The surface covered by the binder was largely nonpolar, built from helical segments and the loops beside them, with a few charged side chains set among the hydrophobic ones. It belongs to an ACT domain-containing protein from bacteria. The binder was a minibinder of 68 residues. Everything said here about structure and binding was predicted by computation, and nothing was measured.

Target sequence: MYSPDIAHAKSRRLLTLELLVGPLAICRLPSDAAIPTWASGGPLLAIVRTKGELSITCAEELMPPTLDASRDWRALALRGPFDHGLVGVLLEVAEPLARAKVSIMPIATYDTDYVLVRTMQLPLAVATLRAAGHTVLADAPLPGRTSVTSPL

Starting binder sequence: NEEIEELLELFKAFAGQLPGATVRFDPATLDVSLKREFPPDASEEEKRESREMMERFLAVLNELLRAQ

Predicted starting complex, target first:
């Protein structure tokens, strides 16, 4: 896996990423749609309206199951804040994931970026980012359970 | 090796959707292997994609083991 690329990446910015709790879903609504009331809560809510669409990312459990949506995403939050003039912060995450063929959906906020990956690819994503030298905090509780011994 | 064990548990929880997935880690030799069985109705495309993802995951795990 990519050892030559890692060797060429000496002096690269190393980041800390945190796995957010629970799966997210992304849906597309008409650009002139009202923002639904279910688009609330959870560890991440992103609402982007353009002339072409109203895009909503939120906790999958809040999104109606009948909507045509891209489901089974997990979010890795880059630990910020980052100065807006910094160059290549997202690139340090996106490049190793792309080389590992992990599909991503980035979401930028004022303070930082969130990198969404498919749930099925989450172990590969975490392993890949750690191999690139990043710290990834992935101690989320197991799905569907609450436990006094979790989380770490 | 705690990191490797965490990643293997994460794989079982999130990526190991196939019945009979078996993870073997030998701490003495630092060998990691994954074995899988597919449901009877899995498409050839689904099987290929799962195998490729598992191969990439194993390659990264071995990279991490060598770096430690």
């Amino acid at each position: 896996m990519y050892s030559p690329d890692i060797a060429h990446a000496k002096s690269r910015r190393l980041l800390t990423l945190e796995l957010l709790v629970g799966p997210l879903a992304i849906c597309r609504l008409p650009s002139d749609a009202a923002i639904p009331t279910w688009a609330s809560g959870g560890p991440l809510l992103a609402i982007v309206r353009t002339k072409g669409e109203l895009s909503i990312t939120c906790a999958e459990e809040l999104m109606p199951p009948t909507l045509d949506a891209s489901r089974d995403w997990r979010a890795l939050a880059l630990r910020g804040p980052f100065d807006h003039g910094l160059v290549g912060v997202l690139l340090e995450v996106a490049e190793p994931l792309a080389r590992a063929k992990v599909s991503i959906m980035p979401i930028a906020t004022y303070d930082t970026d969130y990198v969404l990956v498919r749930t099925m690819q989450l172990p590969l994503a975490v392993a890949t980012l750690r191999a690139a030298g990043h710290t990834v905090l992935a101690d989320a509780p197991l799905p569907g359970r609450t436990s006094v011994t979790s989380p770490l | 090796n705690e990191e490797i064990e965490e990643l293997l548990e994460l794989f079982k929880a999130f990526a190991g959707q196939l019945p009979g997935a078996t993870v073997r880690f030998d701490p003495a030799t630092l060998d990691v292997s994954l074995k899988r069985e597919f449901p009877p109705d899995a498409s050839e495309e689904e099987k290929r994609e799962s195998r490729e993802m598992m191969e990439r995951f194993l390659a990264v795990l071995n990279e991490l083991l060598r770096a430690q």

On the target, the helical residues M120, L122, P123, L124, V126, A127 and A131 supplied most of the nonpolar contact area. The charged residues nearby were R74, K101 and R130, which are basic, and D139, which is acidic. The binder met this surface with two helices. From helix 1, L7, L10, F11, F14 and A15 packed against the nonpolar residues, while E6 formed a salt bridge with R130 and E3 lay against the same arginine. From helix 2, M53, R56, F57, V60 and L64 packed along M120, K101, L124, P123, A127 and A131. The two strands and most of the loops made no steady contact.

Each mutant below was built on the working design, meaning the best design so far, and was compared with it. A mutant predicted to bind better became the new working design, and any other was set aside.

## Mutant 1: L10->F, F11->M, V60->P

Scoring of L10->F, F11->M and V60->P against the target placed the mutant far below the working design in predicted binding, so the starting design was kept. L10 had packed on the target's L122, P123 and V126, F11 on P123, and V60 on A127. With all three changed, the model no longer placed the binder reliably. Proline commonly disrupts a helix, and V60 sat within helix 2, so that edit may have contributed. The three effects were not separated.

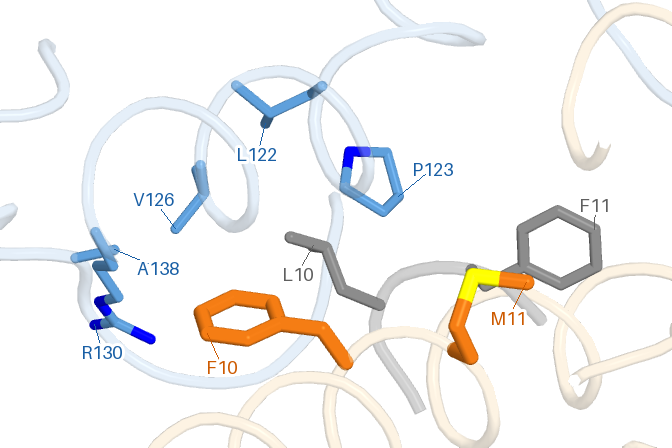
L10->F and F11->M near the target's L122, P123, V126, R130 and A138, with the old side chains in gray, the new ones in orange and the target's residues in blue. Throughout, dashed lines are the polar contacts of just the one model drawn; the text counts only contacts that most of the models share.

## Mutant 2: L30->K

The short version for L30->K: likely better binding, by a plain margin. The mutant became the working design. L30 lay on the binder's second strand and touched nothing steadily on the target, and K30 did not either. Elsewhere, A13 gained packing on the target's P141, while M53 lost its contact with M120. These small exchanges did not explain the predicted gain.

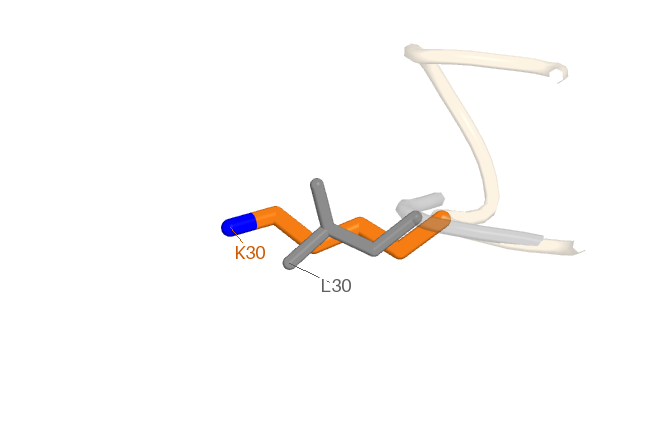
L30->K on the second strand, with no target residue close enough to be drawn.

## Mutant 3: R56->Y

The predicted effect of R56->Y on binding was detrimental, and strongly so; the working design stood. R56, on helix 2, packed on the target's K101 and L124 even though its positive charge lay close to that of K101. Tyrosine removed the like charge, yet the model lost a dependable placement. The long, flexible arginine side chain probably suited this spot better than a rigid aromatic ring.

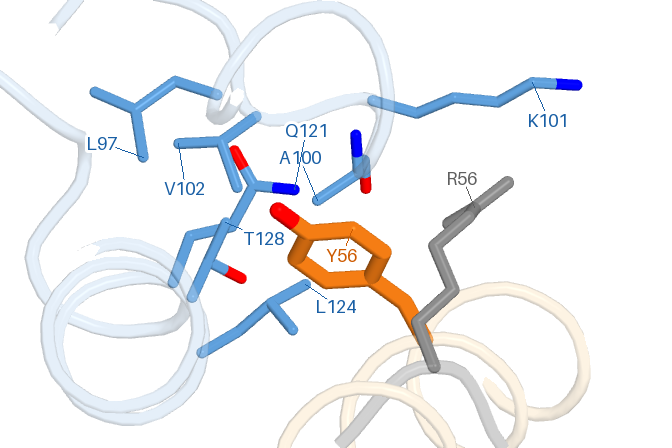
R56->Y laid onto the earlier design's pose, near the target's A100, K101, Q121, L124 and T128.

## Mutant 4: L18->Q, R56->S

If L18->Q and R56->S were tested together, they should come out far behind the working design, which was retained. L18, in the loop after helix 1, had packed on the target's M120, and R56 again covered K101 and L124. Neither replacement was placed with any certainty. Serine is much shorter than arginine and probably could not fill the same space, although the pair left the share of each edit open.

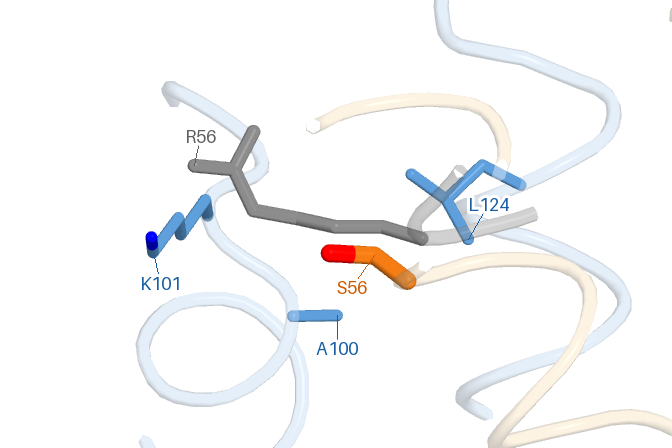
R56->S near the target's A100, K101 and L124.

## Mutant 5: F14->R, A15->Q, Q17->M

The way I see it, F14->R, A15->Q and Q17->M were together a large predicted loss for binding, and the working design did not change. F14, on helix 1, packed on the target's R74, T119, L122, P123 and P141. A15 packed on P123, and Q17, in the following loop, made only a marginal contact with T119. The mutant had no trustworthy pose. Arginine at 14 would bring a positive charge towards R74, a likely penalty, but the trio did not isolate it.

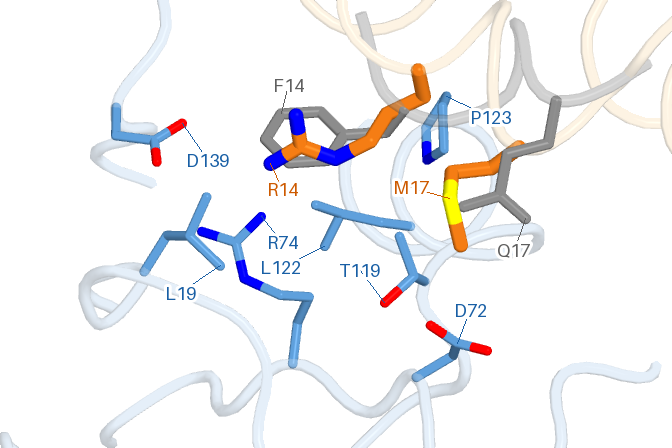
F14->R and Q17->M near the target's R74, T119, L122, P123 and D139.

## Mutant 6: E3->A, E6->Y, F11->Y

E3->A, E6->Y and F11->Y, when placed in the working design, were predicted to shift binding to the target unfavorably and by a wide margin. None was carried forward. All three positions lay on helix 1. E6 held a salt bridge with the target's R130, E3 made slight contact with the same residue, and F11 packed on P123. The mutant's pose could not be relied on. Losing the negative charge of E6 opposite R130 was a plausible cause, though not a proven one.

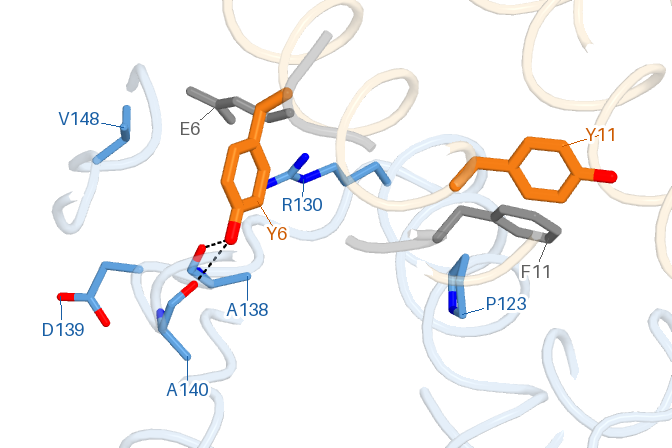
E6->Y and F11->Y near the target's P123, R130, A138, D139 and A140.

## Mutant 7: E9->D, F57->H, E63->K

Scoring of E9->D, F57->H and E63->K against the target placed the mutant far below the working design in predicted binding, so the latter remained. F57, on helix 2, packed on the target's P123, L124 and A127. E9, on helix 1, grazed A140, and E63 touched nothing steadily. The new side chains had no confident placement. Histidine is more polar than phenylalanine and probably suited this nonpolar pocket less well, but its effect was not tested alone.

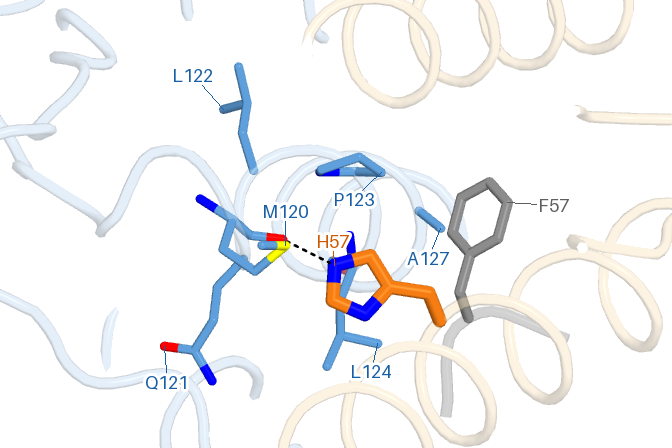
F57->H near the target's M120, L122, P123, L124 and A127.

## Mutant 8: F14->Y, M53->E

The short version for F14->Y and M53->E: likely much worse binding. The working design was left as it was. F14 occupied its site among the target's R74, T119, L122, P123 and P141, and M53, on helix 2, packed on L124. With both edits, the predicted complex lost its definition. A charged glutamate in place of a nonpolar methionine beside L124 was the more suspect change, since tyrosine keeps the aromatic ring of phenylalanine. The pair alone could not settle this.

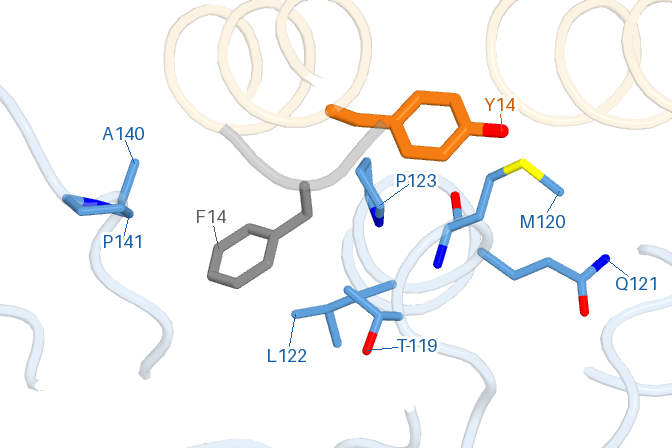
F14->Y laid onto the earlier design's pose, near the target's T119, L122, P123, A140 and P141.

## Mutant 9: L7->R

The predicted effect of L7->R on binding was detrimental, again by a large margin, and the edit was not kept. L7, on helix 1, packed on the target's V126, A127 and R130. R7 had no dependable position in the model. Because this edit stood alone, the loss could be assigned to it. Arginine probably failed here because it put a positive charge near R130 and among nonpolar neighbors.

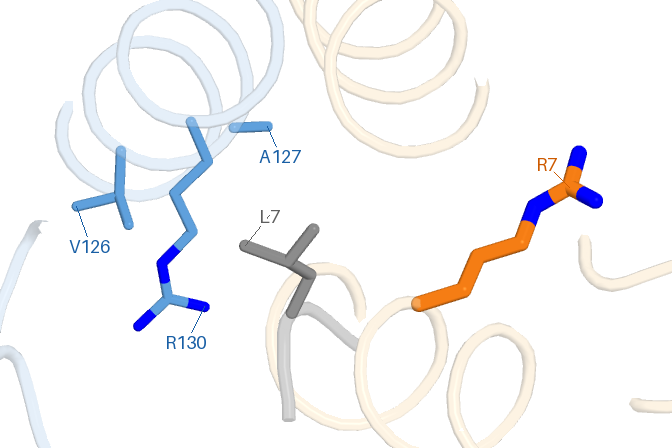
L7->R laid onto the earlier design's pose, near the target's V126, A127 and R130.

## Mutant 10: E9->R, F14->Y, M53->N

If E9->R, F14->Y and M53->N were tested together, they should come out ahead of the working design. The predicted gain was plain, and all three edits were carried forward. Y14 kept the packing on the target's R74, T119, L122 and P123 and added a hydrogen bond to R74, though contact with P141 was lost. N53 exchanged packing on L124 for a side-chain hydrogen bond to the backbone of M120. R9 made no steady contact. A15 gained packing on M120, while L7 lost R130 and L18 lost M120. The two new hydrogen bonds probably helped, but the edits were not separated.

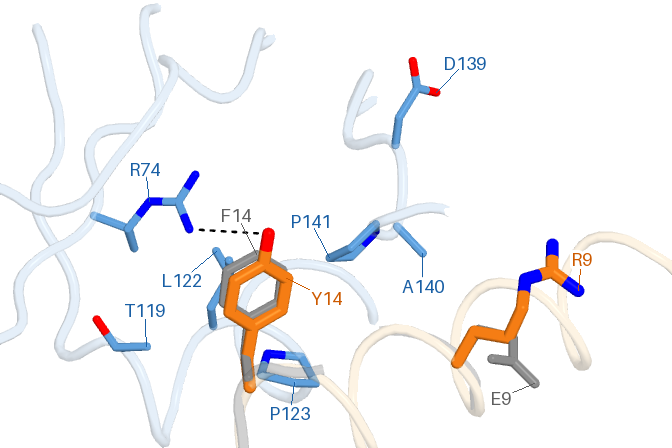
F14->Y and E9->R near the target's R74, T119, L122, P123 and P141.

## Mutant 11: E3->D, L7->W, L18->I

The way I see it, E3->D, L7->W and L18->I were together a large predicted loss for binding, and the working design held. E3 packed on the target's R130 and L7 on V126 and A127, while L18 had no steady contact at this stage. The altered binder was not placed with confidence. Tryptophan is far bulkier than leucine and may not have fitted against V126 and A127, but the other two edits could also have contributed.

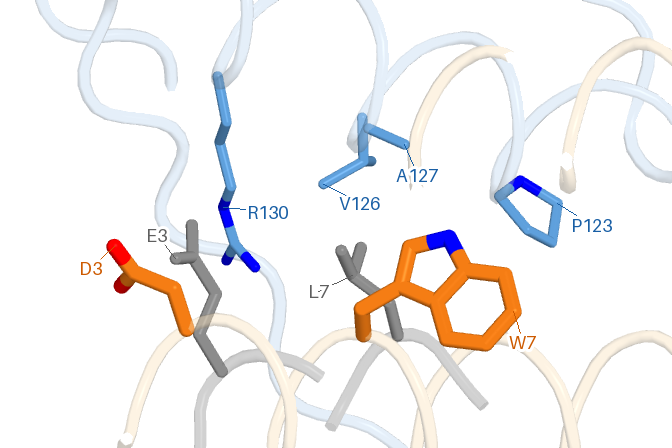
L7->W and E3->D laid onto the earlier design's pose, near the target's P123, V126, A127 and R130.

## Mutant 12: G20->S, L34->M, N62->R

G20->S, L34->M and N62->R, when placed in the working design, were predicted to shift binding to the target favorably, by a plain margin. The mutant became the working design. G20 lay in a loop, L34 on the second strand and N62 on helix 2. None touched the target steadily before or after the change, so the contacts gave no explanation. An effect on the binder's own fold was possible but was not shown.

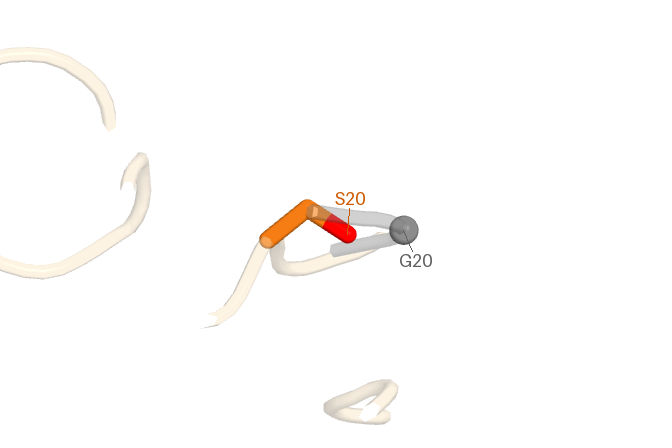
G20->S, with the old binder laid onto the new pose and no target residue close enough to be drawn.

## Mutant 13: L64->F

Scoring of L64->F against the target placed it far below the working design in predicted binding, and L64 was retained. L64, on helix 2, packed on the target's A131. F64 still packed there and also reached R130, and E3 gained a salt bridge with R130. By contact alone the mutant looked richer, so the contacts did not explain the large predicted loss.

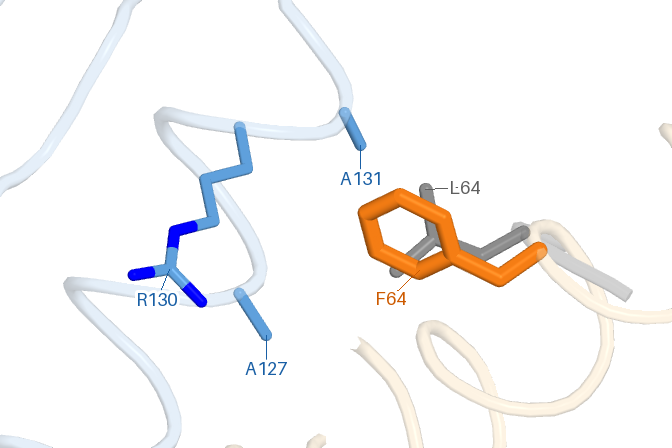
L64->F near the target's A127, R130 and A131.

## Mutant 14: E6->V

The short version for E6->V: likely worse binding, by a plain margin. E6 stayed in the working design. Its salt bridge with the target's R130 was replaced by a slight touch from V6. The pose also shifted, and A13 lost its packing on P141. Valine has no charge to pair with arginine, which probably accounted for part of the loss. Here the edit was tested by itself.

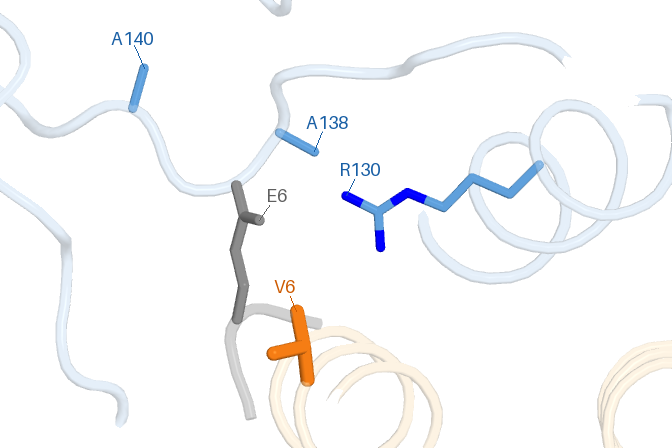
E6->V near the target's R130, A138 and A140.

## Mutant 15: K12->V, A28->E, E37->R

The predicted effect of K12->V, A28->E and E37->R on binding was detrimental, though not among the largest losses, and the working design continued unchanged. K12 lay on helix 1, while A28 and E37 lay in loops. None had a steady contact with the target in either design. The interface therefore offered no reason for the decline, and no single edit could be blamed.

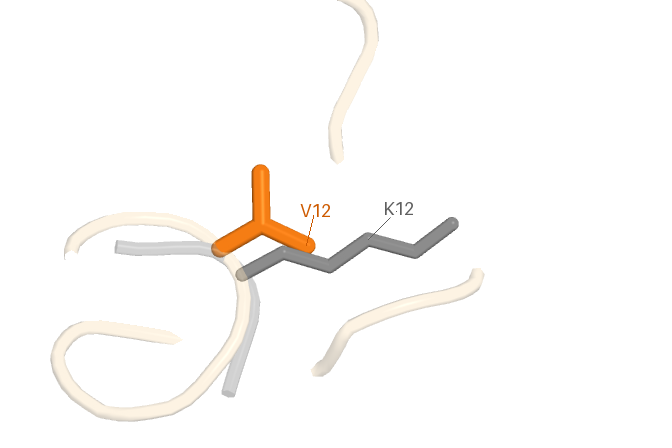
K12->V on helix 1, with no target residue close enough to be drawn.

## Mutant 16: Y14->R

If Y14->R were tested, it should come out far behind the working design, in which Y14 was kept. Y14 packed on the target's R74, T119, L122 and P123. R14 kept only T119 and brought its positive charge close to that of R74. The pose shifted, A13 lost P141, and A15 lost both M120 and P123, while L18 regained M120. Repulsion from R74, together with the loss of the aromatic ring, was the likely reason.

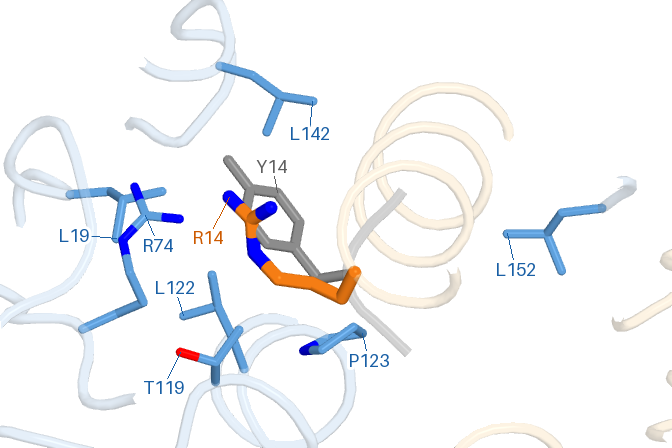
Y14->R near the target's L19, R74, T119, L122 and P123.

## Mutant 17: R9->A, R56->N, F57->Y

The way I see it, R9->A, R56->N and F57->Y were together a large predicted loss for binding, and none was adopted. By this stage R9 packed on the target's P143, R56 on K101 and L124, and F57 on P123 and A127. The mutant gave no reliable pose. Asparagine is shorter than arginine and probably covered K101 and L124 less well, but the combined edits did not show which change mattered most.

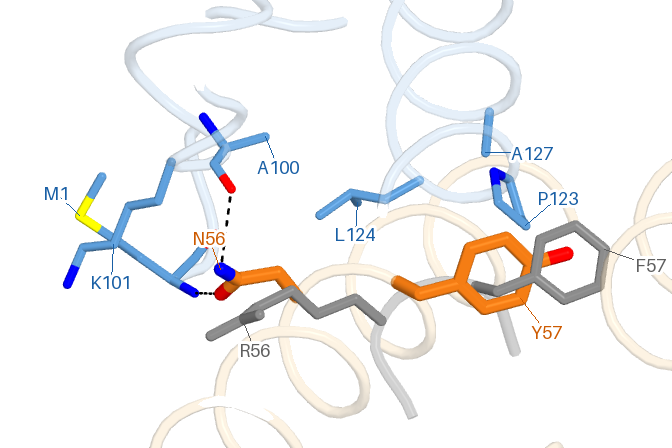
R56->N and F57->Y near the target's A100, K101, P123, L124 and A127.

## Mutant 18: L7->F

L7->F, when placed in the working design, was predicted to shift binding to the target unfavorably and by a large margin. L7 remained. It packed on the target's V126 and A127, and the model could not place F7 with confidence. Phenylalanine is nonpolar like leucine, so polarity could not be the reason. Its larger, rigid ring probably fitted this site poorly.

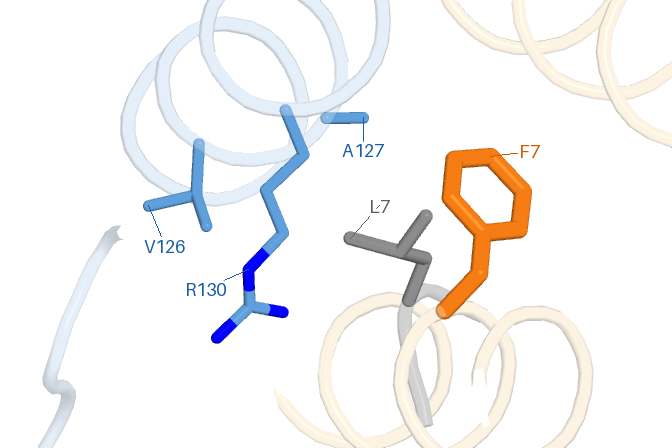
L7->F near the target's V126, A127 and R130.

## Mutant 19: E46->F, L64->M

Scoring of E46->F and L64->M against the target placed the mutant above the working design in predicted binding, by a plain margin, and both edits were kept. Both lay on helix 2. E46 had made no steady contact, and F46 only brushed the target's M120. M64 preserved the packing on A131. L7 regained R130, while E6, still bridged to R130, also came near the like charge of D139. The added nonpolar contacts may have helped, but they were modest and the edits were not separated.

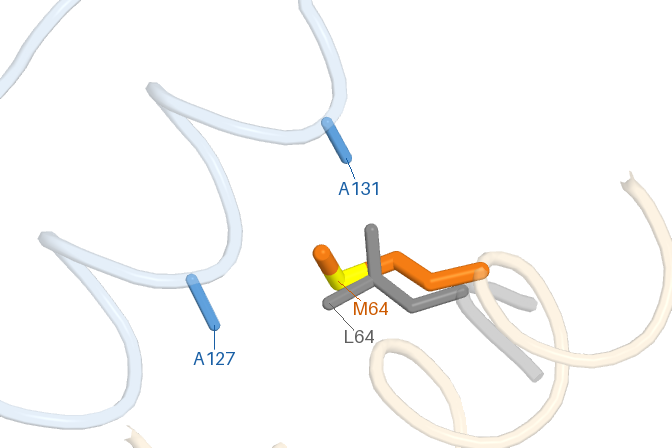
L64->M near the target's A127 and A131.

## The final design

This last mutant was the best design overall, and its predicted binding was far better than that of the starting design. It carried L30->K, E9->R, F14->Y, M53->N, G20->S, L34->M, N62->R, E46->F and L64->M.

Final binder sequence: NEEIEELLRLFKAYAGQLPSATVRFDPATKDVSMKREFPPDASEEFKRESRENMERFLAVLREMLRAQ

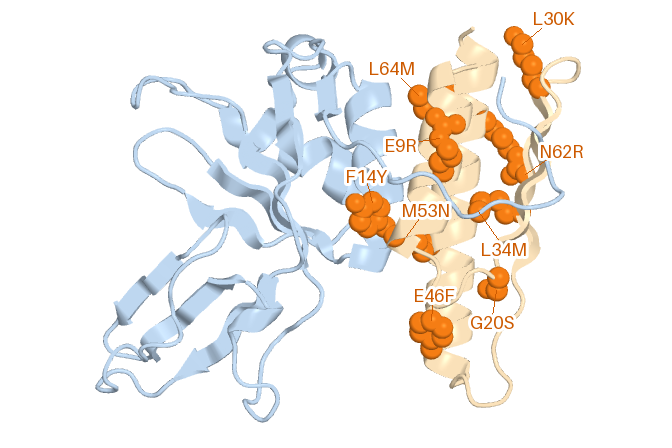
The whole final complex, with the target in pale blue, the binder in pale orange and the side chains that differ from the start as orange spheres.

## What this target wanted from a binder

The predictions favored a nonpolar helix 1 face with one well-placed acid. Position 7 called for leucine, which packed on the target's V126 and A127: arginine and phenylalanine each failed there alone, and tryptophan failed in a group. Position 6 favored glutamate opposite R130, since valine alone was predicted to be worse. Position 14 favored an aromatic side chain beside R74, T119, L122 and P123. Tyrosine served well in one combination, whereas arginine alone was strongly unfavorable.

On helix 2, position 56 favored arginine over K101 and L124. Tyrosine alone failed, and serine and asparagine failed in groups. Phenylalanine at 57 was the safest choice against P123 and A127, although histidine and tyrosine were tried only alongside other edits. Asparagine at 53 appeared useful for its hydrogen bond to the backbone of M120, while glutamate there appeared in a failed pair. At 64, methionine was accepted together with E46->F, but phenylalanine alone was not, despite its extra contacts. L10, F11 and V60 also packed on the target, but their replacements were tested only in groups, so their individual needs remained uncertain.

The predictions therefore advised against placing positive charge near R74 or R130, enlarging position 7, or judging an edit by its number of contacts. Edits away from the interface also moved the predictions in both directions, for reasons the contacts did not reveal.